User: What surface does this nanobody cover on its target, a polymerase nucleotidyl transferase domain-containing protein from unclassified Anaerolineae?

Expert: It covers a largely hydrophobic helix face and neighbouring loops with acidic side chains. All structures and binding outcomes here come from computer prediction, not measurement.

User: The target sequence is: MAQSVAQISRLHGLDKKARLSRAVRASLSNFQNRALAMYPDAISRIILYGSYARGDATPESDLDVMVVIRREKQPTKTYIGGPGDIRWKKLVNAAVDSMVDDGPFVSVMVVGEEMYQSELPVTEAARDEGMVLWTAQPT

The starting nanobody is: QVQLQESGGGLVQAGGSLRLSCAASGSSISGFRVGWYRQAPGKQREFVAISIKDLPVEAGSVKGRFTISRDNAKNTVYLQMNSLEPEDTAVYYCNVRRFLSGYWGQGTQVTVSA

A model of the two together, with the target as the first chain:
Amino acid sequence: MAQSVAQISRLHGLDKKARLSRAVRASLSNFQNRALAMYPDAISRIILYGSYARGDATPESDLDVMVVIRREKQPTKTYIGGPGDIRWKKLVNAAVDSMVDDGPFVSVMVVGEEMYQSELPVTEAARDEGMVLWTAQPT
Amino acid sequence: QVQLQESGGGLVQAGGSLRLSCAASGSSISGFRVGWYRQAPGKQREFVAISIKDLPVEAGSVKGRFTISRDNAKNTVYLQMNSLEPEDTAVYYCNVRRFLSGYWGQGTQVTVSA
């Protein structure tokens, strides 16, 4: 019997979300709502990764969230998620505004779809261990 | 492989100022997110000020009073604290982070008397 990696990750994500504290769940919900209100068409996925996704977070751990930006119809030379990307600045501020009392710092990483699929350690961790919080419908 | 040492804490009267320093060794911090957290007695460690790709963000309770900065040539992070209040009394921790790697200092005590 074999399950797809996507099915296994989705099932583990649902279990791990139920075990997150109220403060963590509130921060994630706040961030998701703010991010999607700002960029409903640009965001393809919002993913919890890092220690909270693995289940080994400590009180000093960041709440790591990855926002994946869908492929753009017209290529640009601006690096997605870099300092010149206004969406990155607004999503960082939205993450800070999403924090609740006694909750962790909400750390956001913004990547394009190509970077999300790359073999960098951080994107591999998000794909392998991450909990998908939201995903856009295919277009 | 990054080691952090805070300094500059101490006792100060309300309304005063302090500048905290965090000296890094082992590796350059020029590509790291840098930040300050604090933990007051009986409370959880909380975010104070962080610089992400040179975008500073501050906790609401310290906004306009505290300023994070760094000097990459000296491999050092700073926190300028102005208009200190007794509620700012805490152990202050330096933190640097890049991707999956993060490092903490041992902390420096700041005590603000009325």

I number each chain sequentially, without an antibody scheme. Mutations are always in the binder, and each design is built on and compared with the parent sequence, the best so far.

Take Ile52Tyr in CDR2 with Phe99Gly and Leu100Ile in CDR3. Ile52 rests on target Trp88, Phe99 on target Val122, and Leu100 grazes the area around Val122. What happens?

Expert: Predicted affinity falls, and the binder sits differently. Tyr52 meets target Val92 and Phe105, while Gly99 and Ile100 form backbone hydrogen bonds with target Phe105 and Pro59, respectively. These apparently do not repay the hydrophobic contacts given up.

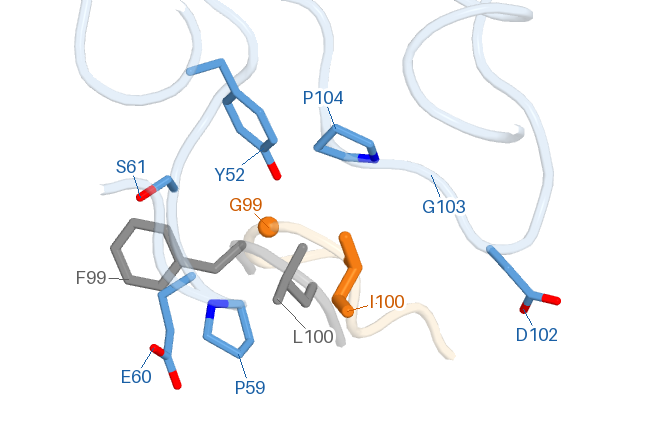
Leu100Ile and Phe99Gly near target Pro59, Glu60 and Pro104, with the old binder laid onto the new pose (old side chains gray, new orange, target blue). Here and below, any dashes link polar atoms that lie close in one sampled model; only those that persist from model to model count as bonds in the text.

User: What about Ile50Leu, Arg97Tyr and Phe99Asn? Ile50, in CDR2, touches target Phe105. In CDR3, Arg97 forms salt bridges with target Asp62 and Asp64, and Phe99 contacts Val122.

Expert: Predicted affinity drops sharply, and no reliable pose emerges. Losing both a charge pair and an aromatic contact is a plausible cause.

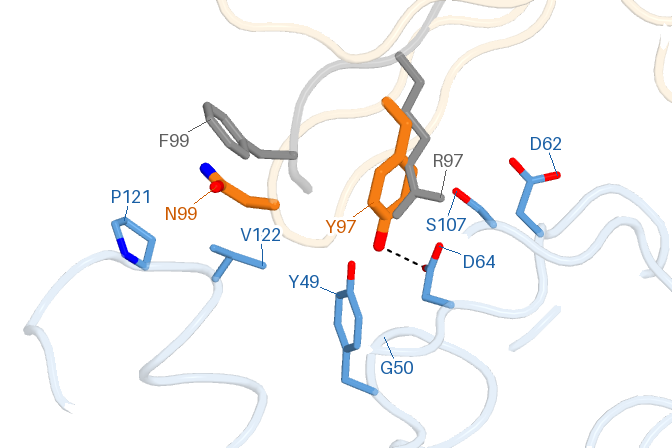
Arg97Tyr and Phe99Asn near target Asp62, Asp64 and Val122.

User: And Ile50Leu, Lys53Glu and Leu100Val? Besides the Ile50 and Leu100 contacts already described, Lys53 in CDR2 hydrogen-bonds to the target's Gly81 backbone and lies against Pro83 and Trp88.

Expert: This design badly underperforms in silico, with no trustworthy placement. Glutamate cannot donate lysine's hydrogen bond, which may contribute.

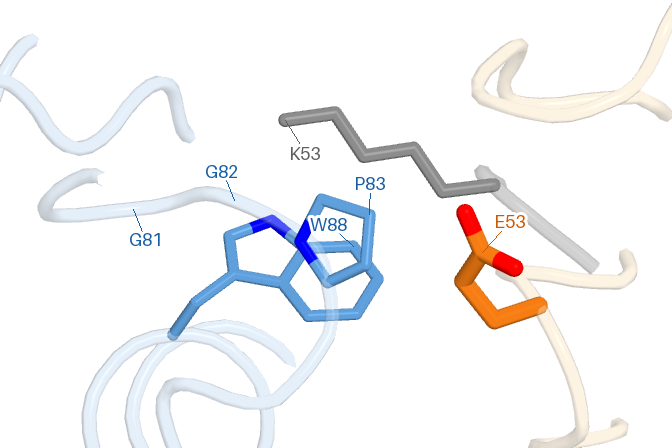
Lys53Glu beside target Gly81, Pro83 and Trp88.

User: Consider Arg33Gln with Leu55Lys. Arg33, in CDR1, pairs with target Asp62 and leans on Phe105. Leu55, in CDR2, nestles against target Trp88, Lys89 and Val92.

Expert: The pair is predicted to be very harmful, leaving the pose uncertain. It removes a salt bridge and puts a charge where leucine made nonpolar contacts, and either could matter.

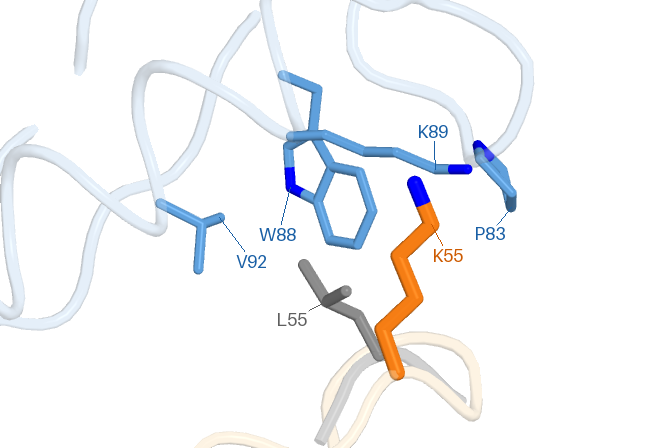
Leu55Lys, laid onto the earlier pose, near target Trp88, Lys89 and Val92.

User: How does Lys53Leu do alone, replacing the lysine that reaches the target's Gly81 backbone?

Expert: It is inferior by the score. Leu53 touches target Gly82, Pro83 and Trp88, but in this pose that probably fails to compensate for the lost hydrogen bond.

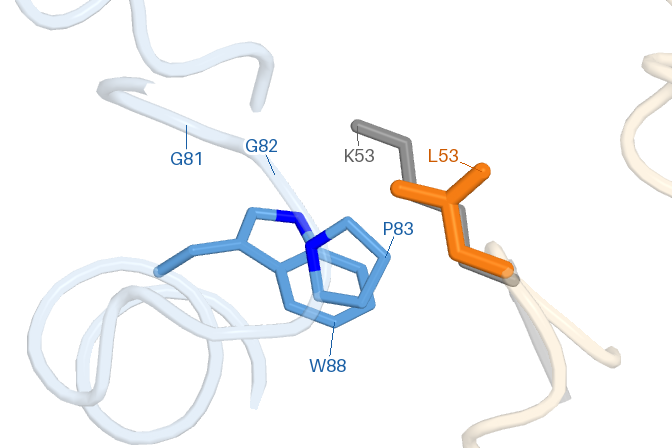
Lys53Leu by target Gly81, Gly82, Pro83 and Trp88.

User: What of Glu58Tyr, in CDR2? Glu58 has no consistent contact with the target.

Expert: Predicted affinity rises, so Tyr58 enters the parent sequence. It only brushes target Val96, too little to explain the gain. Removing a negative charge while facing an acidic surface might help.

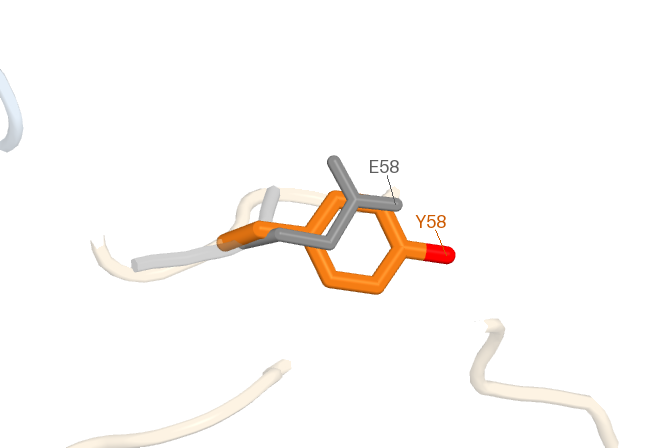
Glu58Tyr, with no target residue close enough to draw.

User: Suppose Val57Ala joins Gly102Arg. Val57, in CDR2, contacts target Val96 and Phe105, while Gly102, in CDR3, holds no lasting contact.

Expert: Predicted affinity decreases steeply. Ala57 keeps target Val96 but loses Phe105. Arg102 forms salt bridges with target Asp62 and Asp64 and a hydrogen bond to the Glu60 backbone. Thinner packing may be the cost in this pose; added salt bridges evidently guarantee nothing.

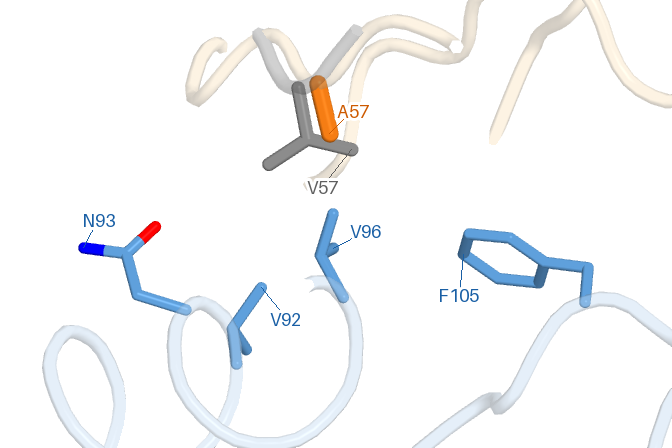
Val57Ala near target Val96 and Phe105.

User: How about Leu55Arg and Arg97Lys? Leu55 sits on target Trp88, Lys89 and Val92, and Arg97 bridges target Asp62 and Asp64.

Expert: The design is far inferior by the score and finds no dependable pose. Possibly the helix patch misses its leucine, though the two mutations cannot be separated.

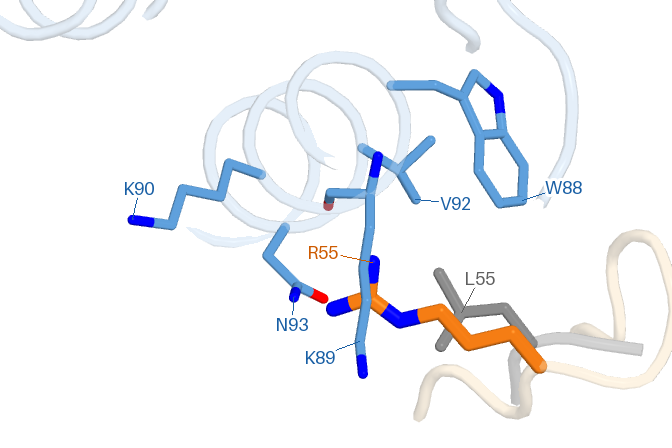
Leu55Arg, laid onto the earlier pose, near target Trp88, Lys89 and Val92.

User: And Leu55Arg with Phe99Ile? Leu55 has those same contacts, and Phe99 now just skims target Met109 and Val122.

Expert: Predicted affinity again falls a long way, without a credible pose. The shared mutation suggests a cost to removing Leu55 when nothing takes over its packing.

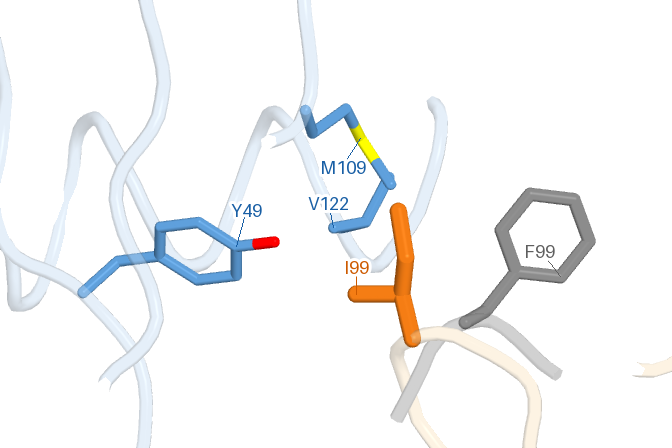
Phe99Ile, laid onto the earlier pose, near target Tyr49, Met109 and Val122.

User: What if Lys53Leu, Leu55Arg and Gly102Arg come together? Lys53 touches target Gly81, Pro83 and Trp88, Leu55 covers the helix patch, and Gly102 has no steady partner.

Expert: The trio outperforms in silico and becomes the parent sequence. The pose shifts, and Leu53 takes over target Trp88, Lys89 and Val92. Arg55 moves along the helix, hydrogen-bonding to target Asn93, lying on Val96 and forming a salt bridge with Asp97. Arg102 hardly reaches target Glu60.

In the framework, Gln44 gains target Thr58 and Pro59, while Phe47 loses Met99 and Phe105. Each mutation appeared earlier in a losing design, so they probably cooperate, with one leucine replacing the other and freeing arginine to find an acidic partner.

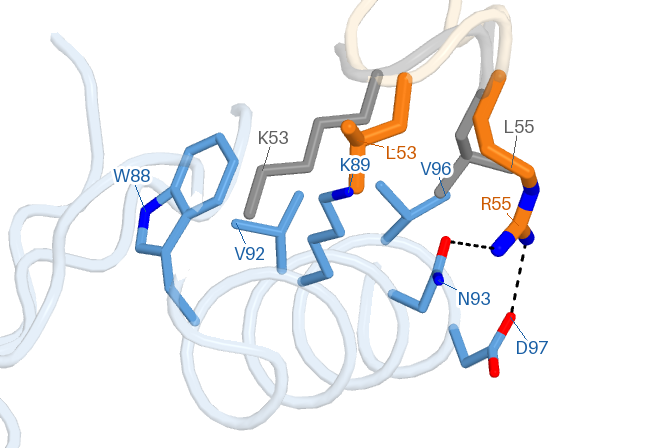
Lys53Leu and Leu55Arg along target Trp88, Val92, Asn93 and Asp97, with the old binder laid onto the new pose.

User: From there, what do Leu53Val and Arg97Leu do? Leu53 covers target Trp88, Lys89 and Val92, and Arg97 pairs with target Asp62.

Expert: They are predicted to be strongly harmful. Val53 keeps the same partners, but Leu97 trades the salt bridge for contact with target Met109. The binder's Glu46 also comes close to target Glu60. Lost attraction and new repulsion are likely contributors.

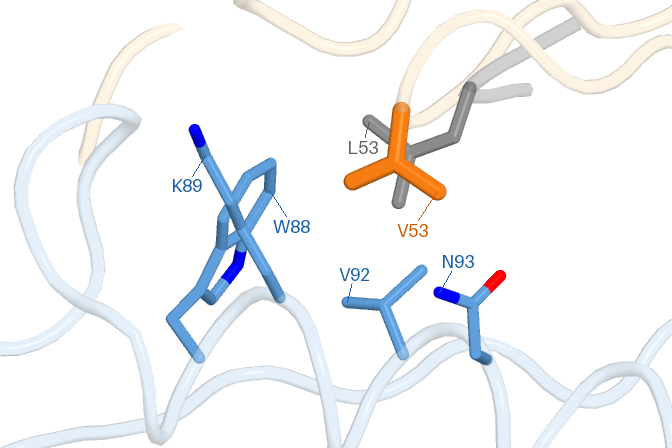
Leu53Val against target Trp88, Lys89 and Val92.

User: Take Phe32Leu and Val57Ala. Phe32, in CDR1, makes no stable target contact, and Val57 now lies on target Met99 and Phe105.

Expert: Predicted affinity increases, and both are carried forward. Leu32 still has no steady partner, and Ala57 keeps both of valine's. Framework Phe47 regains target Met99 and Phe105, and framework Gly60 makes a backbone hydrogen bond with target Asp101. Alanine may let the binder settle closer in this shifted pose, although Leu32 could contribute indirectly.

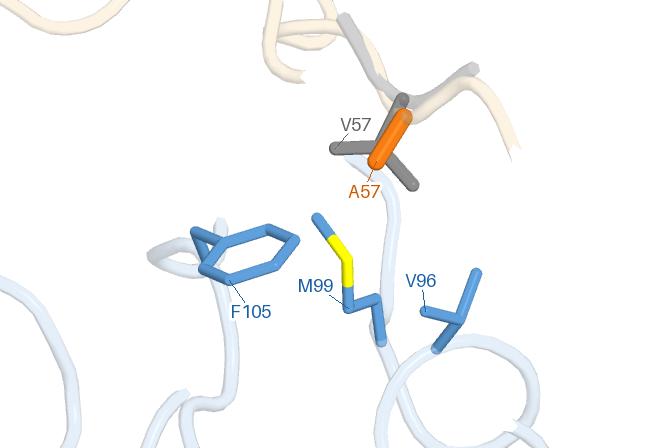
Val57Ala beside target Val96, Met99 and Phe105.

User: What about Ile50Trp, Tyr58Ile and Leu100Met? Ile50 meets target Phe105, Tyr58 grazes target Met99, and Leu100 rests on target Val122.

Expert: This combination underperforms heavily in silico. Trp50 spreads over target Val96, Met99 and Phe105, Ile58 loses touch, and Met100 keeps target Val122. The pose shifts, and framework Tyr37 and Gln44 lose their packing on the target's Thr58 to Glu60 loop. The bulky tryptophan may be displacing the binder.

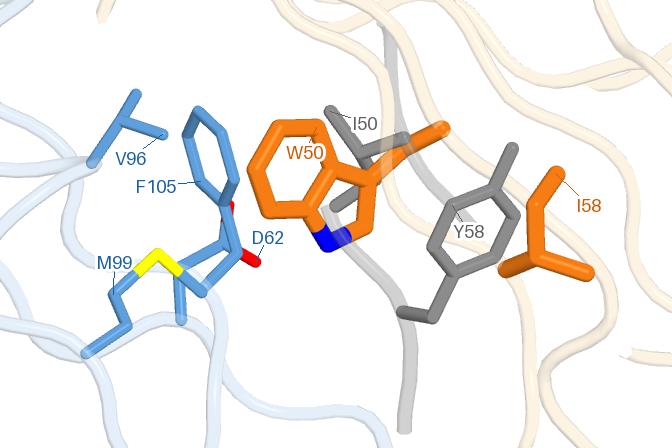
Ile50Trp and Tyr58Ile near target Val96, Met99 and Phe105.

User: And Ile50Leu, Arg55Leu and Leu100Tyr? Ile50 and Leu100 touch target Phe105 and Val122, respectively, while Arg55 engages target Asn93, Val96 and Asp97.

Expert: Predicted affinity decreases. Leu50 retains target Phe105 and Tyr100 adds target Met109. Leu55 lies on target Asn93 and Val96 without the hydrogen bond or salt bridge, a likely cost. The binder's Phe47 and Ala57 also lose some packing.

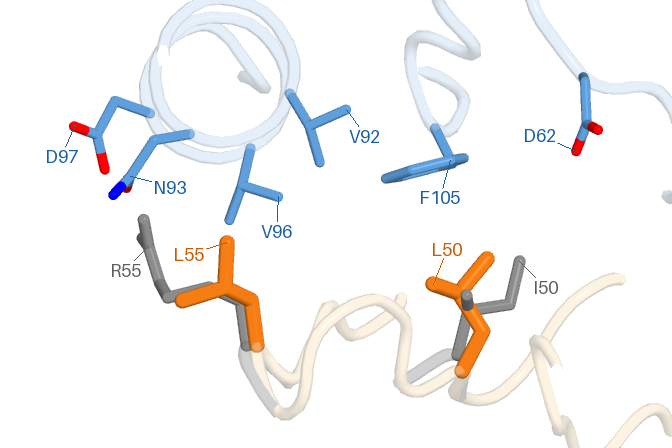
Arg55Leu and Ile50Leu near target Asn93, Asp97 and Phe105.

User: How does Arg33Lys fare alone? Arg33 pairs with target Asp62 and leans on Phe105.

Expert: It is much inferior by the score. Lys33 keeps both contacts, so they do not explain the drop. Elsewhere, framework Gln44, Glu46 and Phe47 lose contacts with target Thr58, Pro59 and Phe105, respectively, although other contacts form. Arginine's flat, branched tip may set the interface geometry in a way charge alone cannot.

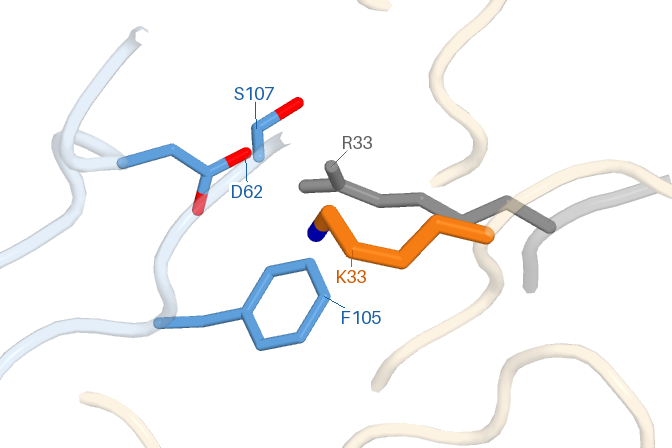
Arg33Lys beside target Asp62, Phe105 and Ser107.

User: Consider Arg55Gln with Ala57Val. Arg55 holds target Asn93, Val96 and Asp97, and Ala57 touches target Met99 and Phe105.

Expert: Predicted affinity falls sharply. Gln55 only brushes target Asn93 and Val96, with no salt bridge. Val57 adds target Val96, but the backbone bond from binder Gly60 to target Asp101 disappears. Both the missing charge and the extra bulk may count.

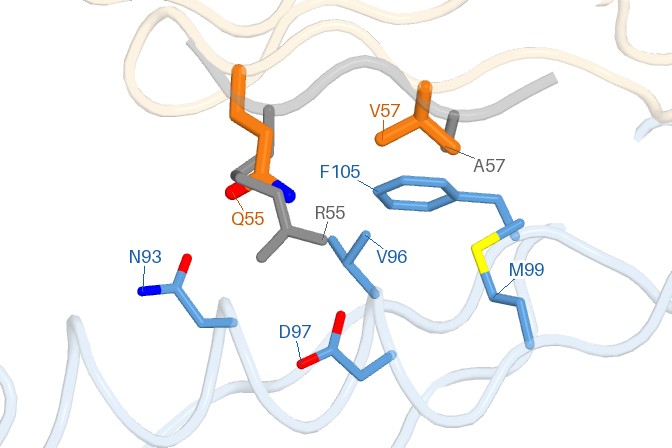
Ala57Val and Arg55Gln near target Asn93, Asp97, Met99 and Phe105.

User: What happens with Arg97Lys and Arg102His? Arg97 pairs with target Asp62, and Arg102 now has no regular contact.

Expert: They are predicted to be harmless, with no clear gain, so the parent sequence stays. Lys97 preserves the salt bridge and His102 remains unengaged. In this setting, a positive charge at binder position 97 seems sufficient.

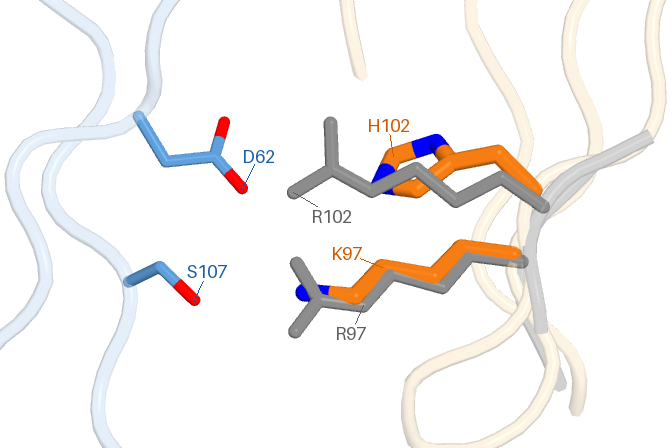
Arg97Lys and Arg102His near target Asp62 and Ser107.

User: And Arg55Gly, Arg97Thr and Arg102Phe? Arg55 pairs with target Asp97, Arg97 with target Asp62, and Arg102 with nothing consistently.

Expert: Predicted affinity decreases greatly, and the binder cannot be placed reliably. Removing salt bridges from two separate parts of an acidic site is the likely reason.

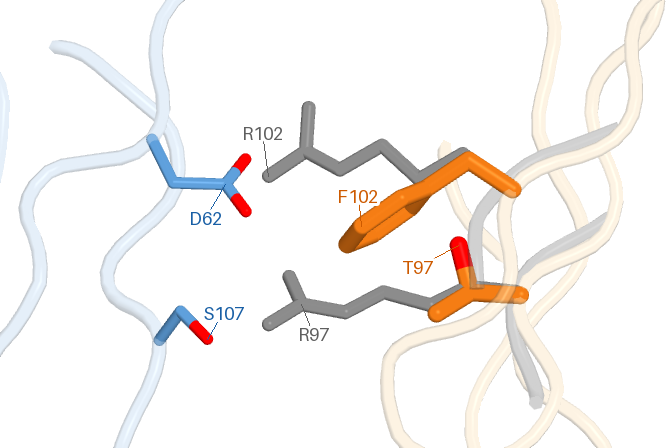
Arg102Phe and Arg97Thr, laid onto the earlier pose, near target Asp62 and Ser107.

User: Which design is best overall?

Expert: The one carrying Phe32Leu, Lys53Leu, Leu55Arg, Val57Ala, Glu58Tyr and Gly102Arg. It far outperforms the start in silico, with a confidently predicted interface.

Its sequence is: QVQLQESGGGLVQAGGSLRLSCAASGSSISGLRVGWYRQAPGKQREFVAISILDRPAYAGSVKGRFTISRDNAKNTVYLQMNSLEPEDTAVYYCNVRRFLSRYWGQGTQVTVSA

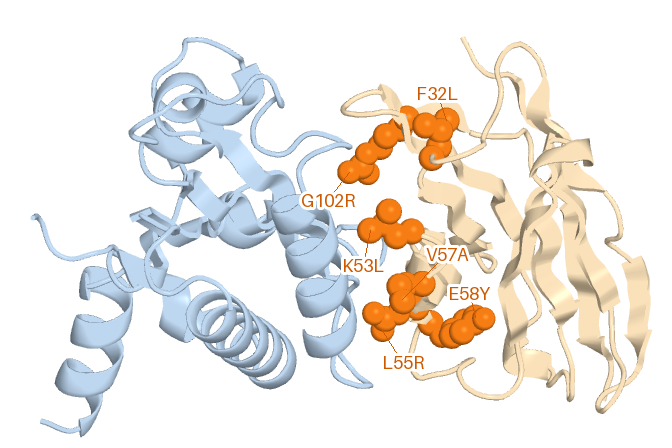
The whole final complex, with the target pale blue, the binder pale orange and side chains that differ from the start as orange spheres.

User: So what does this target want from a binder?

Expert: The predictions favor hydrophobic packing flanked by positive charges. Target Asp62 is best met by arginine at binder position 33 and arginine or lysine at 97. On the helix, Leu53 covers target Trp88, Lys89 and Val92, while Arg55 reaches Asn93 and Asp97, an arrangement favored as a combination.

Around target Met99 and Phe105, they favor binder Phe47, Ile50 and, in the final pose, a small Ala57. Tyrosine is preferred to glutamate at binder position 58. Binder Leu100 covers target Val122, and the framework holds the target's Thr58 to Glu60 loop and Asp101.

They argue against lysine at binder position 33 and, less firmly because those mutations came in groups, against neutralizing 97, crowding 50, or removing Arg55 once it pairs with target Asp97.